The target is an SCP domain-containing protein from Cylicocyclus nassatus, a parasitic nematode of horses. The site studied here was largely helical, with an adjoining strand and loops, and the binder was a 114-residue nanobody. None of the nanobodies was made or assayed, so all structures and binding effects are predictions.

Target sequence, possibly one domain of the protein: MKKVSVLSISATATCKLNAAVIEAVTNSHNELRANVAKRNLSTAIFGDIPGSKTLFKLKYDCANEGFAQATIGNKCKHSSIYMDKIGRAENFITYRLAKKPNASKQKELFAFAVEDWTDTVEEPLSSDVVYTDTSMKPFANMIYNKTLNFGCSFLFCNETSKVALACVYDKR

Starting nanobody: QVQLVESGGGLVQAGGSLRLSCAASGSIFSKGEIGWYRQAPGKQRELVAAINRFGTIYYADSVKGRFTLSRDNAKNTVYLQMNSLKPEDTAVYYCNVEYLLSYWGQGTQVTVSS

Residues are numbered sequentially along each chain, not by an antibody scheme. Each mutant was built on and compared with the current lead, the best design up to that point.

## Mutant 1: position 33

Glu33Trp was predicted to impair binding severely. In the starting nanobody, this CDR1 glutamate formed a salt bridge with target Arg96. Tryptophan replaced the charge with a bulky ring, and the mutant could not be placed reliably on the target.

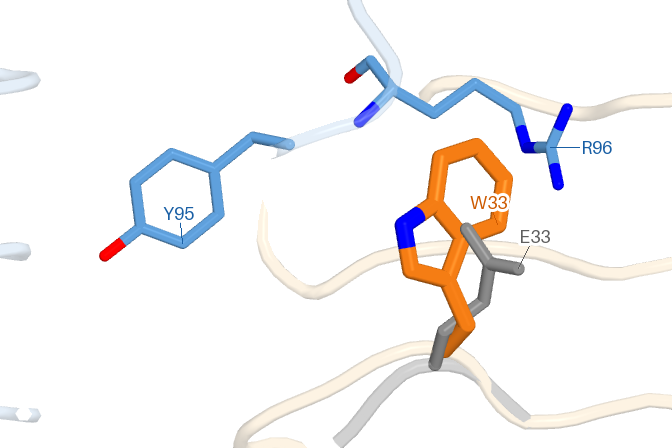
Glu33Trp overlaid on the earlier pose near target Tyr95 and Arg96, with the old side chain gray, the new one orange and target residues blue. Only one of the repeated predictions is pictured each time, with dashes for its possible hydrogen bonds; the text goes by what most predictions agree on, which may be fewer bonds.

## Mutant 2: position 33

Glu33Gln was a far poorer predicted binder, again without a dependable pose. Glutamine is close to glutamate in size but neutral, which suggested that the charge facing target Arg96 mattered, and that bulk alone had not caused the tryptophan result.

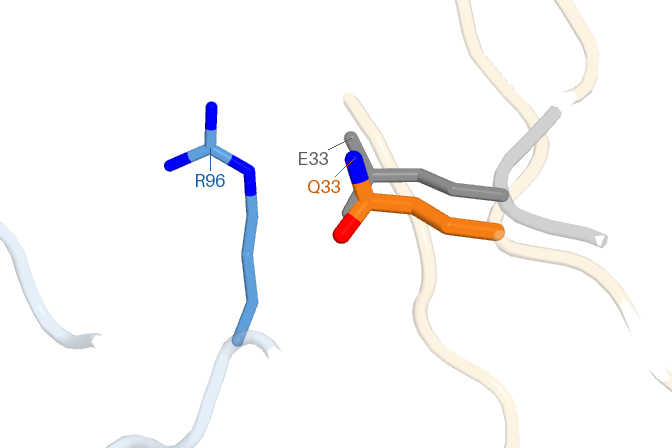
Glu33Gln beside target Arg96.

## Mutant 3: positions 28, 99 and 101

Ile28Arg + Tyr99Ser + Leu101Tyr underperformed badly in silico. Serine gave up Tyr99's hydrogen bonds and packing with target Asp116 and Asp119. In a shifted pose, Arg28 formed salt bridges to both, where isoleucine had only grazed target Glu122, and Tyr101 hydrogen-bonded to the backbone of target Ser135. These plausible contacts did not explain the decline.

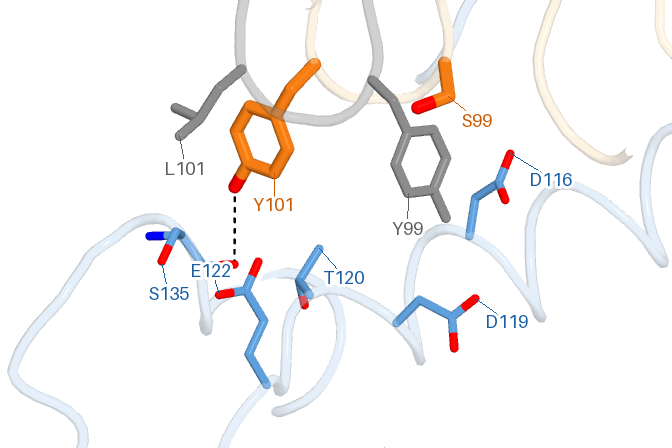
Leu101Tyr and Tyr99Ser with target Asp116, Asp119, Thr120, Glu122 and Ser135.

## Mutant 4: positions 54, 99 and 101

Phe54Gly + Tyr99Ser + Leu101Tyr outperformed the starting design in silico and became the current lead. Glycine surrendered CDR2 packing against target Tyr95, Leu109 and Phe112, and Ser99 held no lasting contact. Tyr101 hydrogen-bonded to the backbone of target Thr134, whereas leucine had lacked a steady partner.

The nanobody shifted, its framework Tyr37 bonding to target Arg96 and its Arg53 settling against target Tyr95 and Asp116. Removing two rings may have allowed better seating, but no swap could be credited alone.

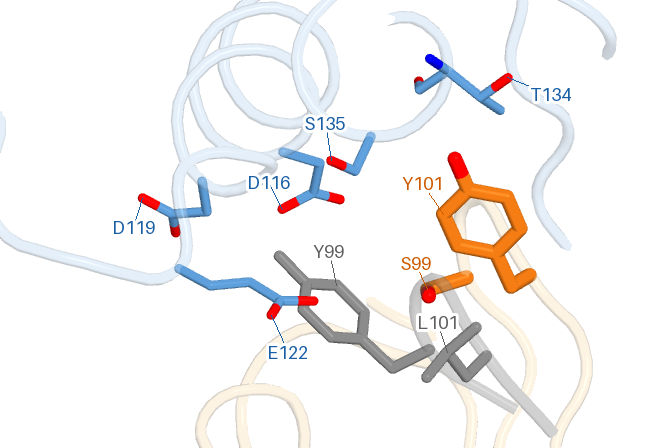
Leu101Tyr and Tyr99Ser with target Asp116, Asp119, Glu122, Thr134 and Ser135.

## Mutant 5: position 52

Asn52Gln was predicted to destabilize the complex. The CDR2 asparagine had hydrogen-bonded to the backbone of target Arg96, a residue that glutamine only brushed. The pose moved, and binder Tyr58 lost its hold on target Arg96 and Ala98. One extra methylene probably put the amide out of register.

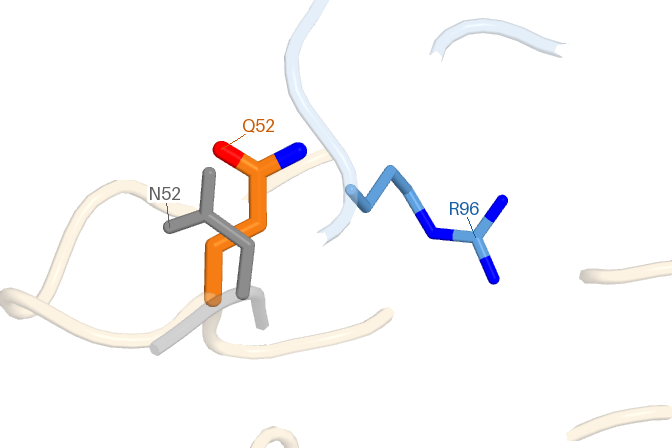
Asn52Gln next to target Arg96.

## Mutant 6: positions 53, 54 and 58

Arg53Gly + Gly54Asn + Tyr58Pro was far inferior by the score, and no credible pose emerged. Arg53 had formed salt bridges with target Glu115 and Asp116, Tyr58 had rested on target Arg96 and Ala98, and Gly54 had made little contact. Losing two anchoring side chains was the likely cause, though proline may also have distorted the backbone.

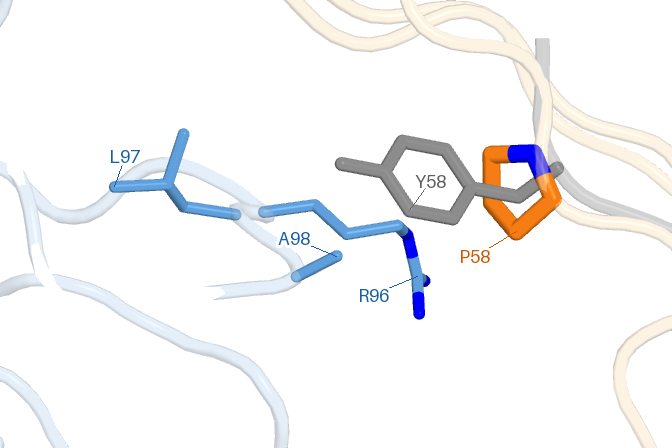
Tyr58Pro overlaid on the earlier pose beside target Arg96, Leu97 and Ala98.

## Mutant 7: position 28

Ile28Arg was predicted to improve binding and was carried forward. Isoleucine had made no steady contact. As the pose adjusted, arginine hydrogen-bonded to the backbone of target Asp119, formed a salt bridge with target Glu123 and packed against both. A long, positive side chain apparently suited this acidic edge. The same swap had been part of mutant 3, so a poor combination need not condemn each member.

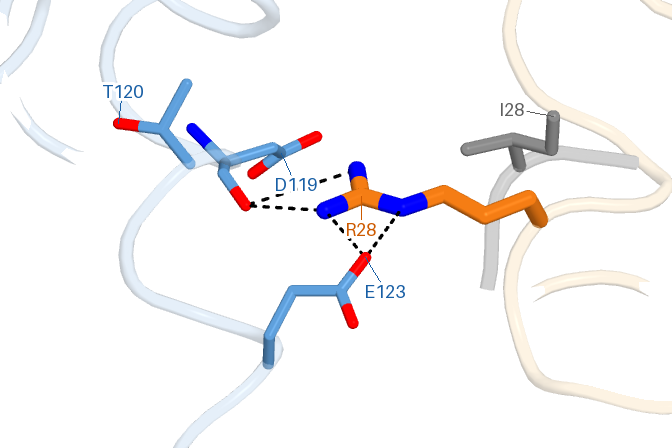
Ile28Arg with target Asp119, Thr120 and Glu123.

## Mutant 8: position 54

Gly54Val was predicted to destabilize the complex greatly. Valine packed against target Phe112, which glycine had scarcely reached. However, binder Tyr37 and Leu47 lost contact with target Arg96, and binder Tyr58 lost its bond to the backbone of target Ala98. The local hydrophobic gain seemed to cost a wider network.

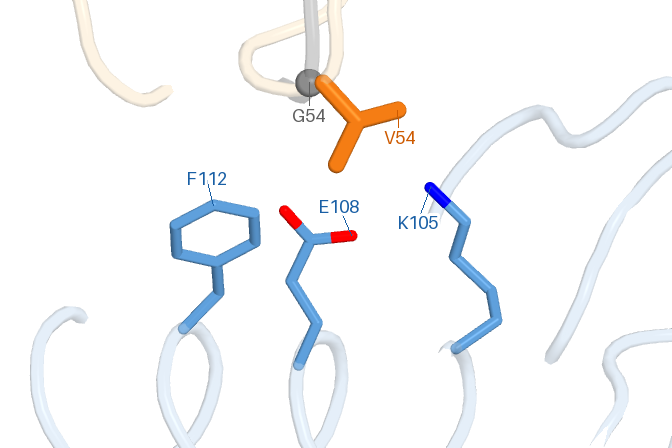
Gly54Val near target Lys105, Glu108 and Phe112.

## Mutant 9: position 53

Arg53Asn gave a much poorer predicted binder, with no trustworthy placement. Arginine had lain against target Tyr95 and Phe112 while pairing with target Glu115 and Asp116. Short, neutral asparagine presumably could fill neither role.

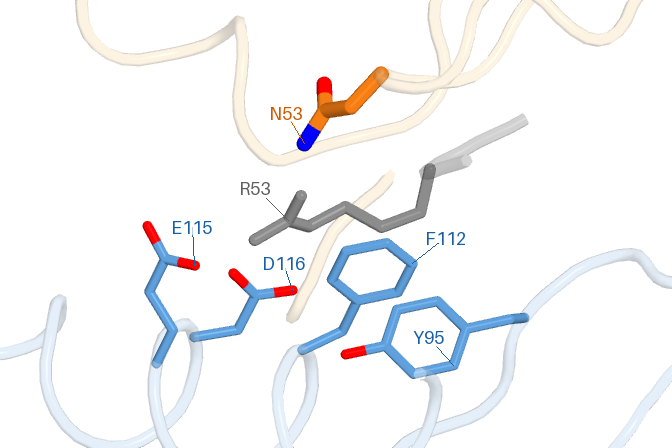
Arg53Asn overlaid on the earlier pose among target Tyr95, Phe112, Glu115 and Asp116.

## Mutant 10: position 100

Leu100Val was superior by the score and joined the current lead. This CDR3 leucine had touched target Ile93 and Trp117, whereas valine sat against target Asp116, Trp117 and Thr120, all on one helix. Binder Lys31 also gained packing with target Glu115. The shorter, branched side chain may have fitted the helix surface more closely.

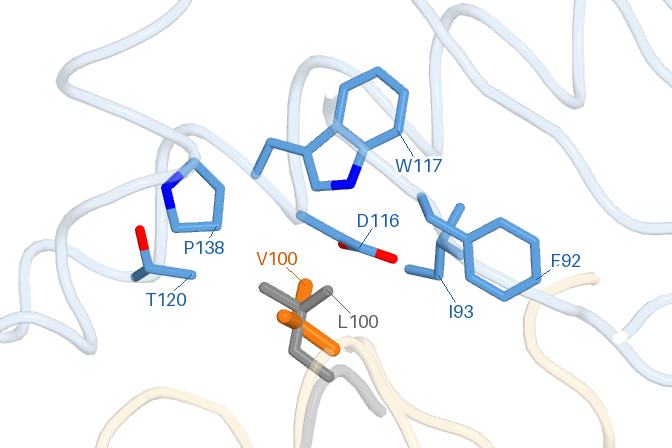
Leu100Val amid target Phe92, Ile93, Asp116, Trp117, Thr120 and Pro138.

## Mutant 11: positions 31, 58 and 99

Lys31His + Tyr58Trp + Ser99Val underperformed by a wide margin in silico. Trp58 added contacts with target Leu97 and Ser161 but lacked tyrosine's bond to the backbone of target Ala98. Val99 packed against target Asp116, which serine had only skimmed. His31 offered a hydrogen bond to that aspartate in place of lysine's salt bridges to target Glu115 and Asp119. The added contacts perhaps could not repay the lost polar ones.

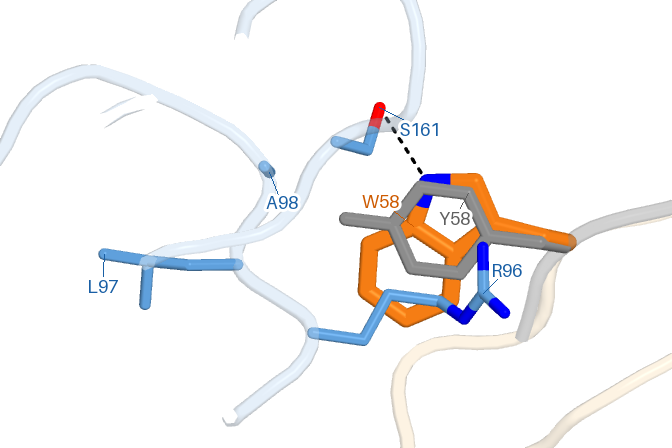
Tyr58Trp with target Arg96, Leu97, Ala98 and Ser161, the old binder overlaid on the new pose.

## Mutant 12: position 53

Arg53Leu was predicted to impair binding sharply. Leucine kept the packing with target Phe112 but lost target Tyr95 and the salt bridges to target Glu115 and Asp116. Hydrophobic contact alone appeared insufficient here.

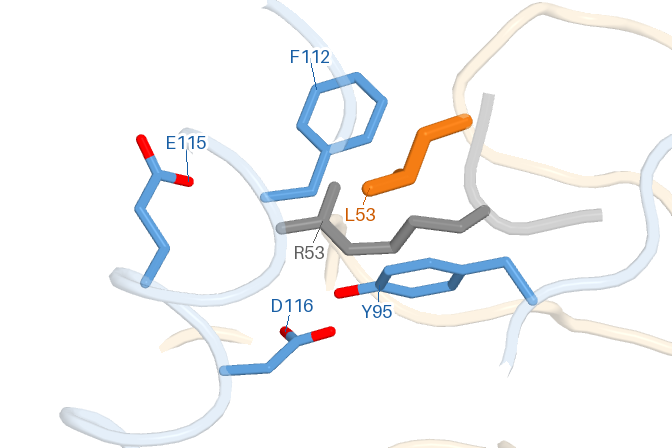
Arg53Leu facing target Tyr95, Phe112, Glu115 and Asp116.

## Mutant 13: position 53

By the score, Arg53Ser was far inferior, and its pose was unresolved. A small hydroxyl has neither the reach nor the charge that arginine brought to the target's aromatic and acidic residues. Together with asparagine and leucine, it pointed to a need for a long cation.

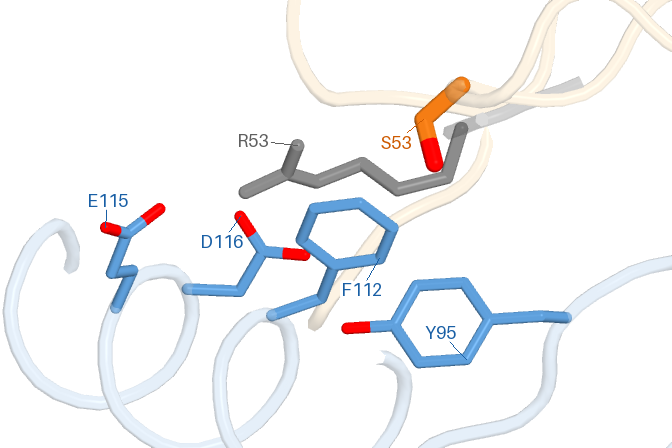
Arg53Ser overlaid on the earlier pose with target Tyr95, Phe112, Glu115 and Asp116.

## Mutant 14: position 28

Arg28Gln left predicted binding essentially unchanged, and arginine stayed. In the current lead, Arg28 no longer paired with target Glu123 and simply lay against target Asp119, as glutamine also did. By this stage, reach seemed more relevant than charge.

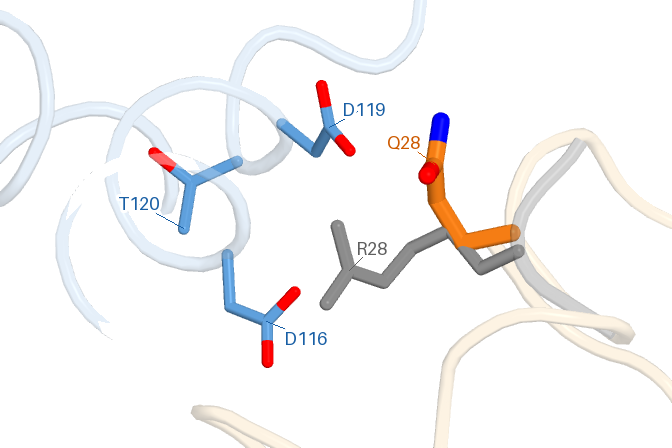
Arg28Gln near target Asp116, Asp119 and Thr120.

## Mutant 15: positions 33, 58 and 100

Glu33Asp + Tyr58Glu + Val100Phe was predicted to destabilize the complex strongly. Asp33 preserved the salt bridge to target Arg96, and Phe100 traded packing with target Asp116 for target Pro138. Glu58 retained almost none of tyrosine's contacts, while binder Asn52 and Tyr101 lost their bonds to the target backbone. Those losses may have dominated, but the swaps were not tested separately.

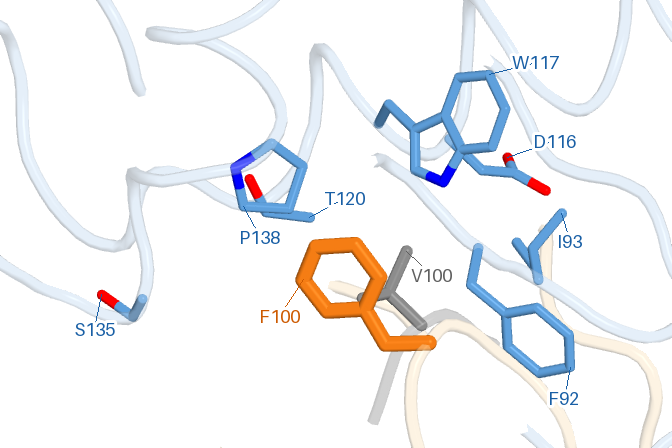
Val100Phe with target residues including Asp116, Trp117, Thr120 and Pro138.

## Mutant 16: positions 54, 99 and 101

Gly54Leu + Ser99Arg + Tyr101Gly was a far poorer predicted binder. Leu54 recovered the original phenylalanine's contacts, and Arg99 formed salt bridges with target Asp116 and Asp119. Gly101, however, abandoned target Thr120 and Ser135. The pose shifted, breaking the links from binder Lys31 to target Asp119 and from binder Tyr37 to target Arg96. The new contacts may have displaced more useful ones.

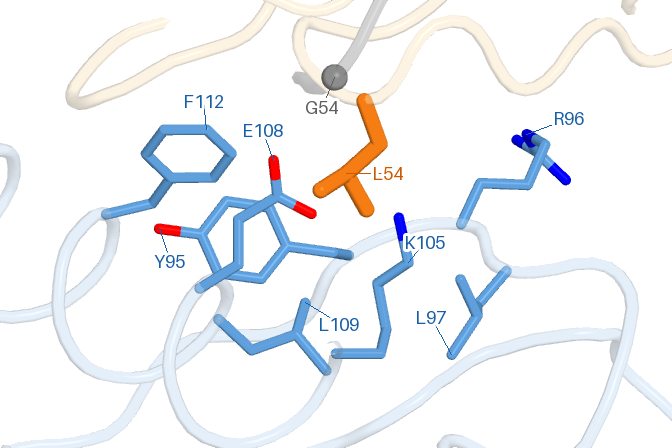
Gly54Leu with target residues including Tyr95, Leu109 and Phe112.

## Mutant 17: position 52

Asn52Trp underperformed the current lead in silico. Tryptophan exchanged asparagine's hydrogen bond for packing across target Arg96, Leu97 and Ala98, and binder Tyr58 lost its contacts there. As with glutamine, a larger residue seemed to dislodge this neighbor.

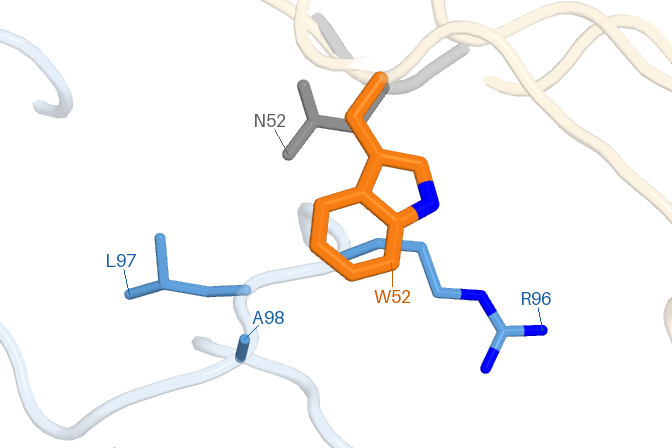
Asn52Trp beside target Arg96, Leu97 and Ala98.

## The resulting design and the target's preferences

The best design was mutant 10, carrying Ile28Arg + Phe54Gly + Tyr99Ser + Leu100Val + Leu101Tyr. It was a far better predicted binder than the start, with a confidently modelled interface.

Final nanobody: QVQLVESGGGLVQAGGSLRLSCAASGSRFSKGEIGWYRQAPGKQRELVAAINRGGTIYYADSVKGRFTLSRDNAKNTVYLQMNSLKPEDTAVYYCNVESVYSYWGQGTQVTVSS

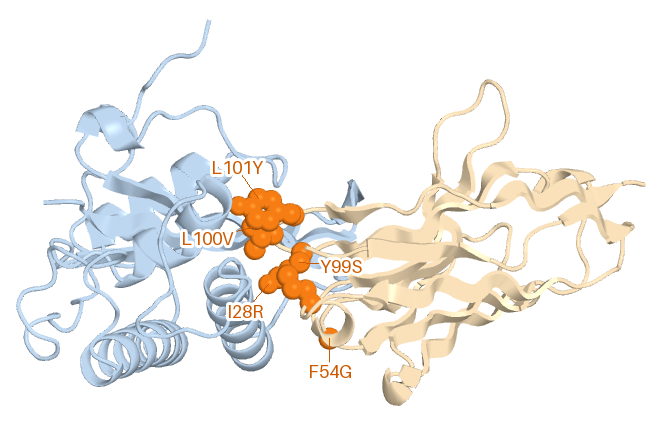
The whole final complex, with the target pale blue, the binder pale orange and side chains that differ from the start as orange spheres.

The predictions favored complementary charges on two patches. The target's acidic helix, bearing Glu115, Asp116 and Asp119, was met by binder Arg53 and Lys31, with firmer evidence for the arginine because it was swapped alone. Target Arg96 called for an acid at binder position 33, supported by the nanobody's Tyr37, Leu47, Asn52 and Tyr58.

Around these anchors, the favored binder had a compact valine at 100, a long polar residue at 28 and glycine at 54. Its small Ser99 and backbone-bonding Tyr101 were supported only in combination. The predictions argued against neutralizing position 33 or 53, enlarging 52 or 54, and gaining local packing at the expense of established salt bridges and hydrogen bonds.